# Designing a minibinder against a DUF192 domain

The target is a DUF192 domain-containing protein from Actinomycetes.

Target sequence: MKLHNGRGWLKKDGTRIAPLEVAASHKKRTRGLLGRNGVEGAFLISPCSGVHTFQMRFPLDVAYLDRSWTVIAIVRMKRNRLGRNRLRARHVLEAEWGALERWGVSRGDRLEIEYDATR

Starting minibinder: MSKEAKKLWDMVMNAPHYATVEIFIKEALKIAKGDKKKALKIVKEVDKKYKREFGTESFKEVIEELQ

In silico complex, binder last:
Amino acid sequence: MKLHNGRGWLKKDGTRIAPLEVAASHKKRTRGLLGRNGVEGAFLISPCSGVHTFQMRFPLDVAYLDRSWTVIAIVRMKRNRLGRNRLRARHVLEAEWGALERWGVSRGDRLEIEYDATR
Amino acid sequence: MSKEAKKLWDMVMNAPHYATVEIFIKEALKIAKGDKKKALKIVKEVDKKYKREFGTESFKEVIEELQ
Repeated sequence: MKLHNGRGWLKKDGTRIAPLEVAASHKKRTRGLLGRNGVEGAFLISPCSGVHTFQMRFPLDVAYLDRSWTVIAIVRMKRNRLGRNRLRARHVLEAEWGALERWGVSRGDRLEIEYDATR
Repeated sequence: MSKEAKKLWDMVMNAPHYATVEIFIKEALKIAKGDKKKALKIVKEVDKKYKREFGTESFKEVIEELQ
């Protein structure tokens, strides 16, 4: 199913683990978190298979997700670094440095997203 | 910095968030018209400038792939 820009929740095992922002349009995916001073919760870029942190203001936890929403890799990226594409990745999930560990997100986990109601 | 390196520098400064090692290898080779030695020189010029301005070695993997 095609994703859209919006806010909601990142979930694991049916439980909400973090607030979520989704960047799905070309404009939002191009910008990502560039220019921001931080991120509350998780930021999902989809479709996406890799990112860079050039000129970012804060370092990132980065999870690569395959088309089944399984975490296939987690990388902690300092600022001003260039990442690699991963062939199986369809989504990239970003969070502040250390957040994925705090949320208990590990390689092999299957994640879910839930959009906020449109009220 | 060379005219070619300036082109790559402008791409780095305006890179969409999803740009990666693979795209900069392709762009460097495109600027160098397929010449790997020239592409490597271009990337090293950009890496040197980036390190001077931002304090990081950001293009190590691109350099390794072009060697």

Every structure and effect described here comes from computational prediction, and none has been measured.

## The surface around target Phe54, Asn80 and Leu82

Round 1 tries F24Y, which is a poorer predicted binder than the starting design. The binder's Phe24, in helix 2, rests against target Phe54 and Leu82, whereas tyrosine keeps only Leu82. Binder His17 also loses touch with target Leu34. An added hydroxyl is probably awkward on this nonpolar patch.

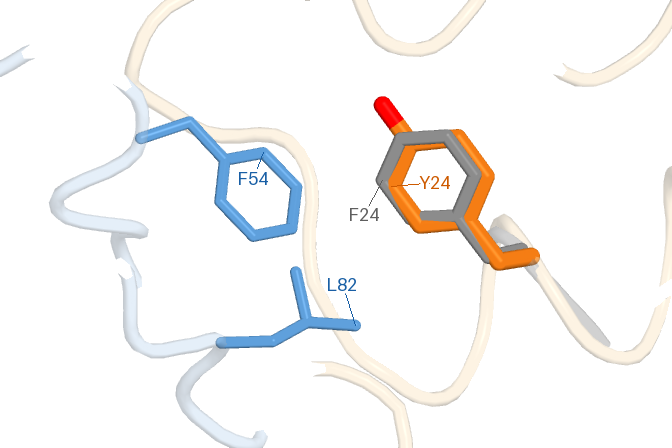
F24Y beside target Phe54 and Leu82, with the old side chain in gray, the new one in orange and target residues in blue. In every panel, a dashed line is a polar contact in that particular model; the description keeps to bonds found in a majority of the models.

In round 2, E22R+F24L scores below the incumbent, still the starting design. Binder Glu22 in helix 2 forms a salt bridge with target Arg84 and a hydrogen bond to the Asn85 backbone; arginine only grazes Asn85. Binder Leu24 reaches target Leu82 but not Phe54. Either the charge reversal or the missing ring could be responsible.

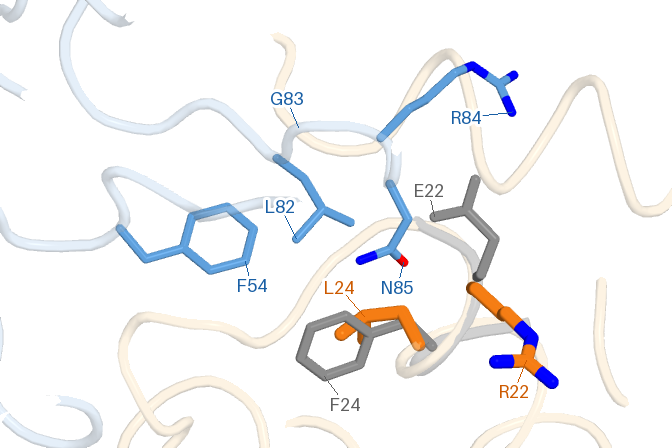
E22R+F24L with target Phe54, Leu82, Arg84 and Asn85.

Round 3 makes T56V, and the predicted effect is positive, so it is carried forward. The binder's loop residue Thr56 lies against target Asn80 and Arg81, while valine touches only Asn80 in this model. Replacing a hydroxyl with a methyl may make the side chain cheaper to bury, but the contacts themselves don't explain the gain.

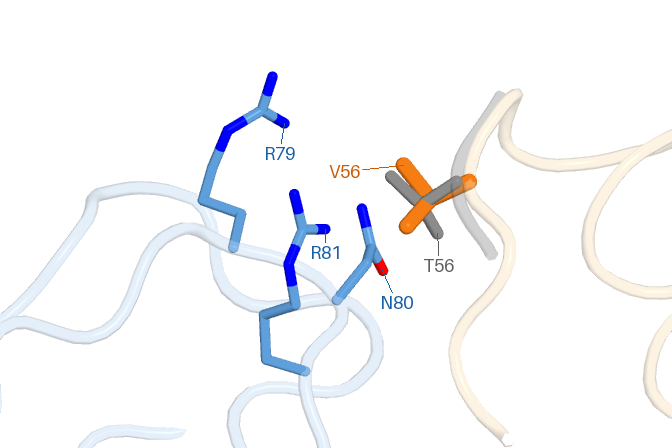
T56V next to target Arg79, Asn80 and Arg81.

## The binder's 16–20 loop and the contacts flanking it

H17Q, in round 4, is expected to enhance affinity and joins the incumbent. Binder His17 makes backbone hydrogen bonds with target Thr30 and His52, nestles against Gly32, Leu34 and Val51, and bonds to Glu94 and the His52 backbone. Glutamine keeps these interactions and adds a hydrogen bond to the backbone of target Leu33. Its flexible amide seems better placed to satisfy this partly polar pocket.

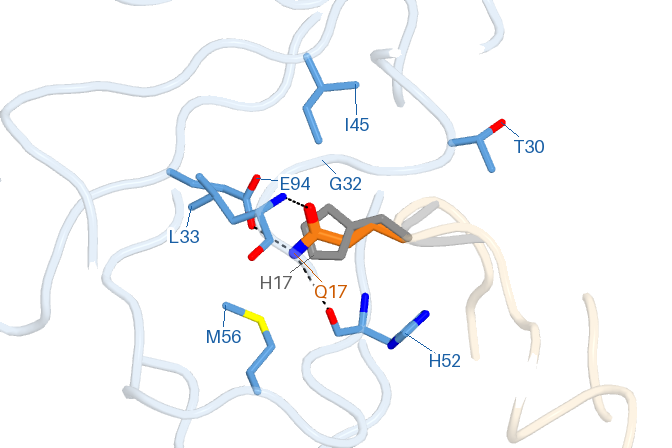
H17Q among target Thr30, Gly32, Leu33, His52 and Glu94.

Round 5 tests T20L, which scores far below the incumbent. Binder Thr20 sits against target Gly50, Gly83, Arg84 and Asn85, hydrogen bonding to Asn85. Leucine picks up Val51 but gives up that bond and the Arg84 contact. Next door, binder Val21 loses its backbone hydrogen bond with target Gly83, suggesting that the extra bulk pushes this stretch out of place.

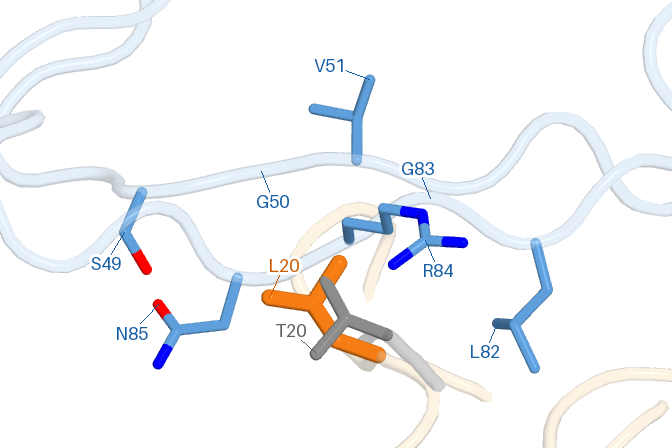
T20L with target Gly50, Val51, Gly83, Arg84 and Asn85.

For round 6, F54H+S58H, the predicted effect is strongly negative. The binder's own Phe54, in helix 3, leans on target Gln55, but histidine there finds no lasting partner. In the following loop, His58 keeps serine's bond to the target Asn80 backbone and adds one to Arg81. Meanwhile, binder Tyr50 loses its bond to the target Gln55 backbone, and binder Glu61 its salt bridge to Arg84. A new hydrogen bond need not mean a better interface.

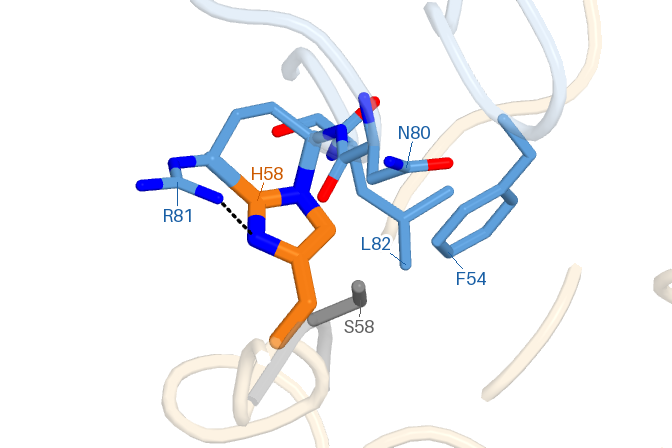
S58H near target Phe54, Asn80, Arg81 and Leu82.

Round 7 combines Q17S+E65W and is expected to hurt considerably. Binder Ser17 retains the backbone pairing and bonds to the target Arg29 backbone, but drops glutamine's contacts within the pocket, presumably because it is too short. In helix 4, Trp65 gives up glutamate's salt bridge to target Arg84 and makes no stable contact. The two effects can't be separated here.

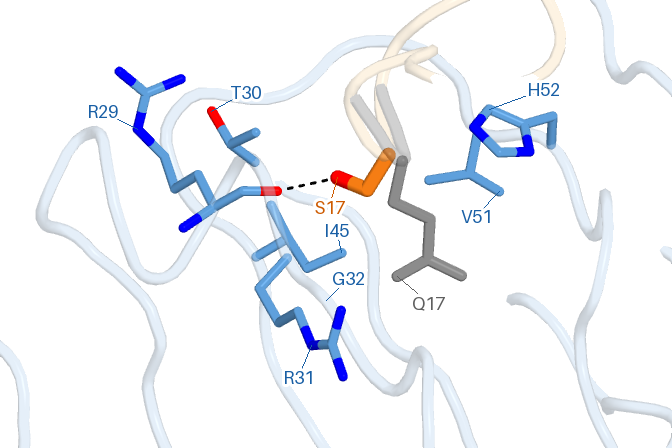
Q17S with target Arg29, Thr30, Gly32, Val51 and His52.

With Q17D+F54G, round 8 yields a much poorer predicted binder. The model cannot place it reliably on the target, so its contacts are unknown. Aspartate at binder position 17 might be repelled by target Glu94, while glycine at binder position 54 removes the ring that meets target Gln55 and could loosen helix 3.

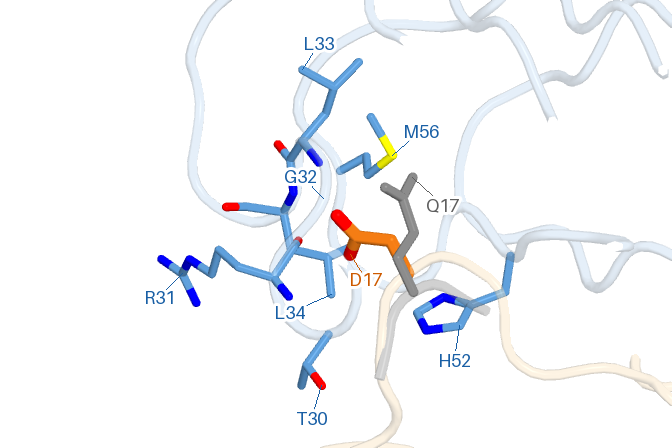
Q17D, laid onto the incumbent's pose, with target Thr30, Gly32, Leu33, Leu34 and His52.

The round 9 pair, F59W+E65Q, is expected to reduce affinity sharply. Tryptophan at binder loop position 59 still touches target Phe54 and Leu82, as phenylalanine does. However, binder Phe24 comes away from target Phe54, and binder Phe54 from target Gln55, so the larger ring may crowd its neighbors. Neutral Gln65 also forfeits the salt bridge to target Arg84.

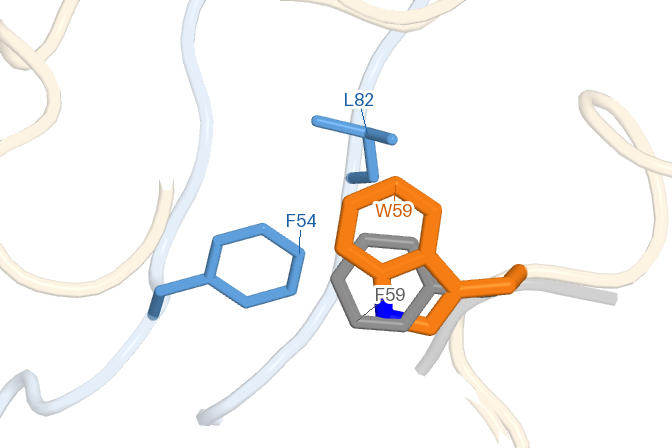
F59W against target Phe54 and Leu82.

P16G follows in round 10 and scores well below the incumbent. Binder Pro16 rests on target Thr30, and its backbone hydrogen bonds to His52. Glycine only brushes those residues, and binder Ala15 stops packing against target His52. Proline probably supplies both contact surface and the rigidity that holds this loop in shape.

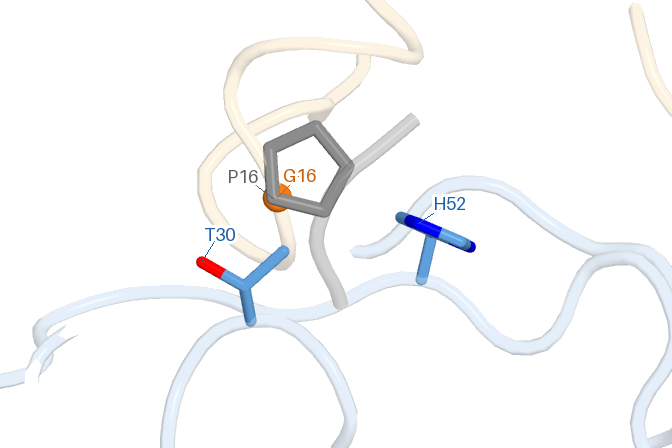
P16G beside target Thr30 and His52.

Round 11 brings E22Y+V56N, with a large negative predicted effect. Binder Tyr22 touches target Asn85 but loses glutamate's Arg84 salt bridge and its bond to the Asn85 backbone. Binder Asn56 gains a hydrogen bond to target Arg81, yet Tyr50 and Phe54 in the binder's helix 3 lose their contacts with target Gln55.

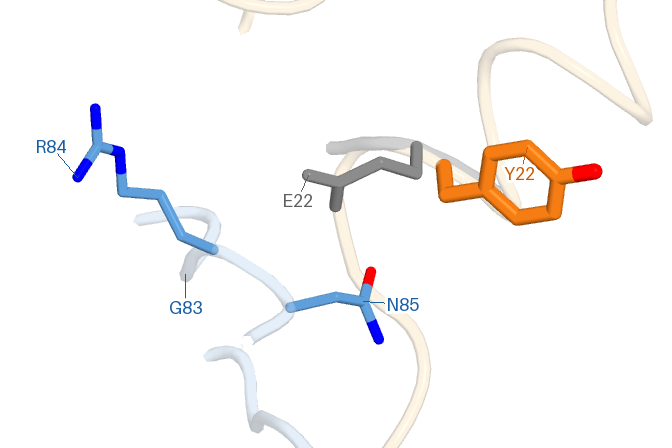
E22Y with target Gly83, Arg84 and Asn85.

In round 12, V12A+Q17M is a poorer predicted binder. Alanine at position 12 in the binder's helix 1 still touches target Phe54, as valine does. Binder Met17 fills the pocket, reaching target Ile45 and Met56, but cannot make glutamine's side-chain hydrogen bonds to Glu94 and the Leu33 and His52 backbones. Nonpolar bulk may be a poor substitute for those bonds, though the smaller Ala12 could contribute too.

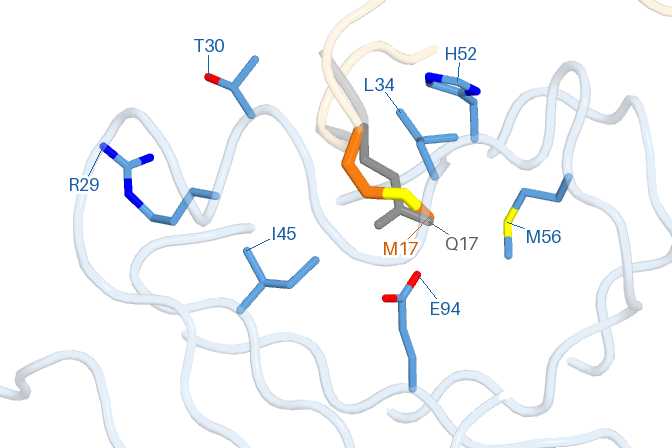
Q17M among target Leu34, Ile45, His52, Met56 and Glu94.

Round 13 takes E22Y alone, and it is expected to hurt. The binder's tyrosine hardly reaches target Asn85 and replaces neither the Arg84 salt bridge nor the backbone hydrogen bond, which argues for a carboxylate here. The drop is smaller than in round 11, suggesting that V56N adds a cost in that pair.

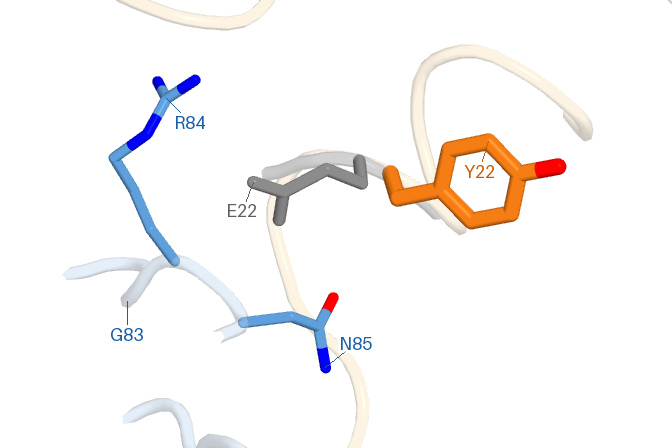
E22Y on its own, near target Gly83, Arg84 and Asn85.

## Around target His52, Gln55 and Arg84

F24K+Y50W, in round 14, scores far below the incumbent. No dependable bound arrangement emerges, so any explanation is tentative. Lysine puts a charge where binder Phe24 meets target Phe54 and Leu82. Tryptophan may be too large for the space that binder Tyr50 occupies against target Phe54 and Asn80.

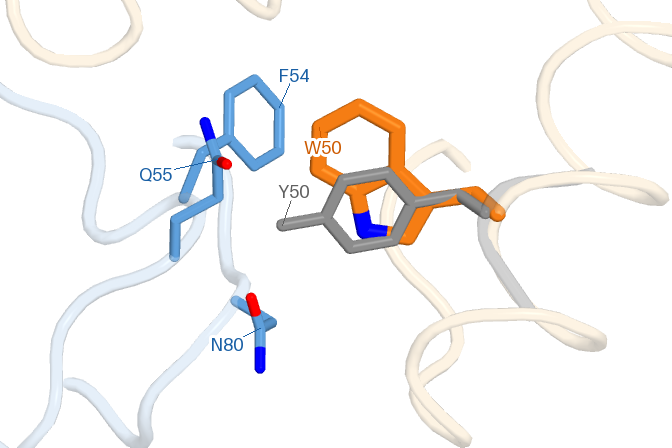
Y50W, superimposed on the incumbent's pose, with target Phe54, Gln55 and Asn80.

Round 15 tries A19V+E65K, which leaves predicted binding about unchanged, so the incumbent stays. The binder's loop residue Ala19 only skims the target, while Val19 makes a backbone hydrogen bond with target His52. Binder Lys65 replaces a salt bridge with a like charge near target Arg84. The substitutions may offset each other, or the Glu65 bridge may simply matter little.

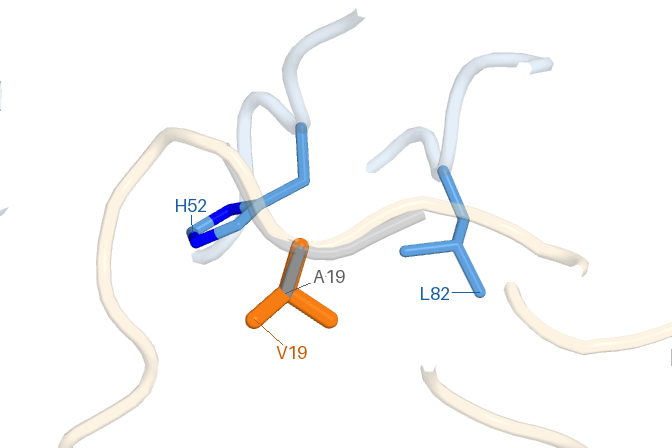
A19V beside target His52 and Leu82.

In round 16, Y50F+S58A is a better predicted binder and becomes the incumbent. Each substitution removes a hydroxyl. Binder Phe50 still lies against target Phe54 and Asn80 but gives up tyrosine's bonds to Asn80 and the Gln55 backbone. Binder Ala58 stays on target Phe54 without serine's bond to the Asn80 backbone. Nearby, binder Phe54 gains contact with target Asn80, and binder Val56 with Arg81. Closer nonpolar packing may outweigh the lost hydrogen bonds, but neither substitution can be credited alone.

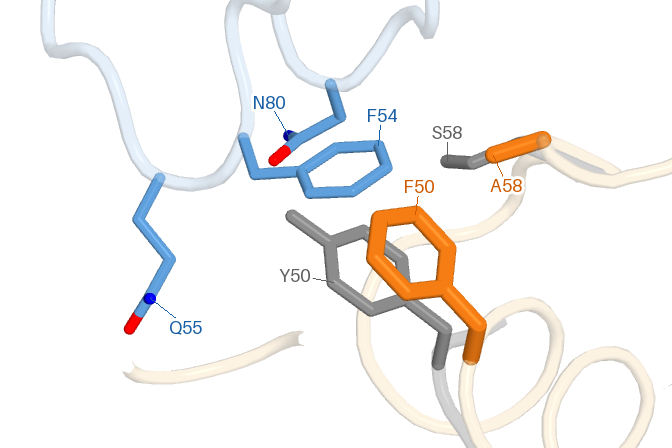
Y50F+S58A with target Phe54, Gln55 and Asn80.

M13L, in round 17, scores level with the incumbent and is not kept. Binder Met13 in helix 1 touches target Gln55 and hydrogen bonds to it through the backbone. Leucine loses the packing but keeps the bond, so the methionine side chain's contact seems to add little.

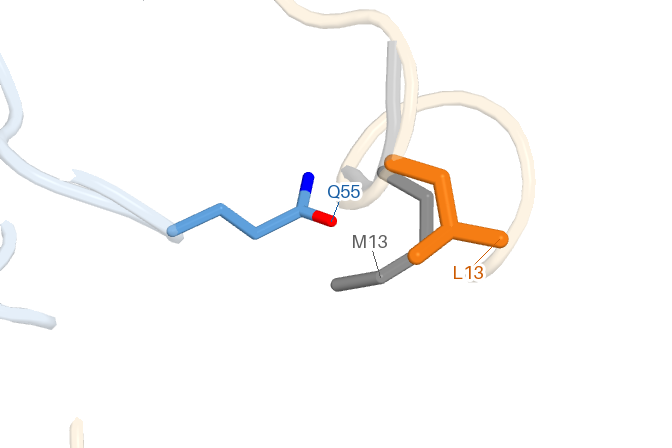
M13L next to target Gln55.

For Q17T+E61W in round 18, the predicted effect is negative. Binder Thr17 preserves the backbone pairing and touches target Thr30 and Gly32, but misses Leu34, Val51 and glutamine's side-chain hydrogen bonds. In helix 4, Trp61 still lies against target Arg84 without glutamate's salt bridge. Either loss could account for the result.

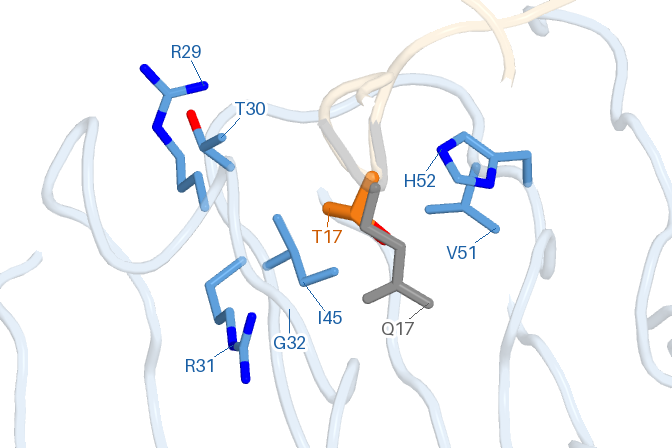
Q17T with target Thr30, Gly32, Val51 and His52.

Round 19 pairs F54W+F59D, which is expected to reduce affinity greatly. Binder Trp54 keeps the contacts with target Gln55 and Asn80 and adds target Phe54. Binder Asp59, however, leaves target Phe54 and scarcely touches Leu82. Putting a charge in place of a ring on that nonpolar patch is the likelier cause, although it is not tested alone.

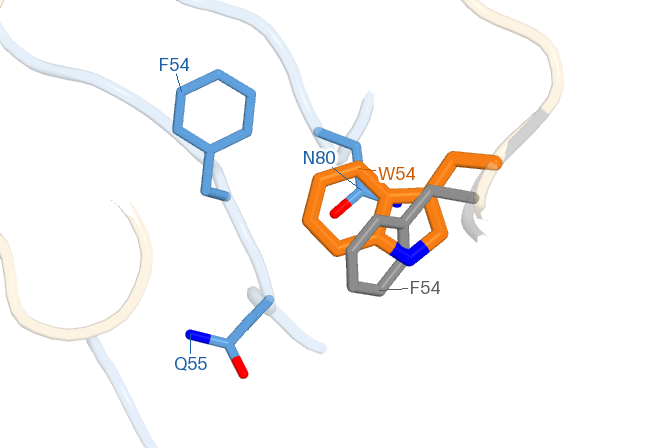
F54W among target Phe54, Gln55 and Asn80.

## The whole interface

The best design carries H17Q+Y50F+T56V+S58A. It scores far above the starting design, and its interface is predicted with confidence.

Final minibinder: MSKEAKKLWDMVMNAPQYATVEIFIKEALKIAKGDKKKALKIVKEVDKKFKREFGVEAFKEVIEELQ

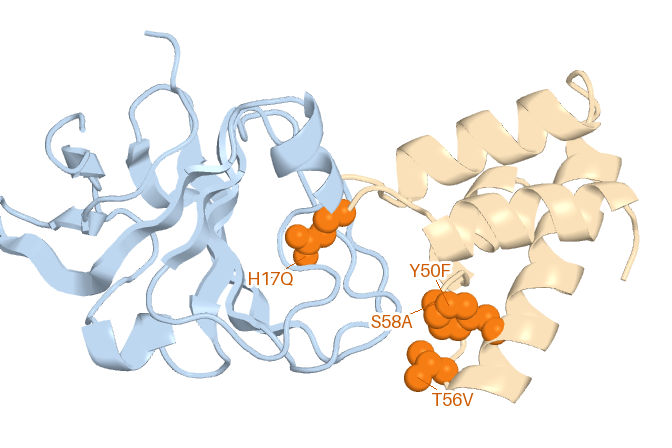
The final complex, with the target in pale blue, the binder in pale orange and side chains that differ from the start as orange spheres.

The predictions favor a binder loop that pairs with the backbone of target Thr30 and His52. Within it, they prefer proline at position 16, a small hydrogen-bonding threonine at 20, and glutamine at 17, long and polar enough to reach target Leu33 and Glu94. Every variant with a shorter or nonpolar residue at 17 fares worse, though each also carries another substitution.

Around target Phe54, Asn80 and Leu82, the models favor nonpolar side chains: phenylalanine at binder positions 24, 50, 54 and 59, with the smaller Val56 and Ala58 alongside. Variants that bring charges, polar groups or larger rings into this cluster do worse, even when they gain a hydrogen bond.

Target Arg84 is predicted to suit an acidic partner, most clearly binder Glu22 and possibly Glu61, while Glu65 appears more negotiable. The predictions argue against giving up that carboxylate at 22, making position 16 flexible, or placing a bulky nonpolar side chain at 20.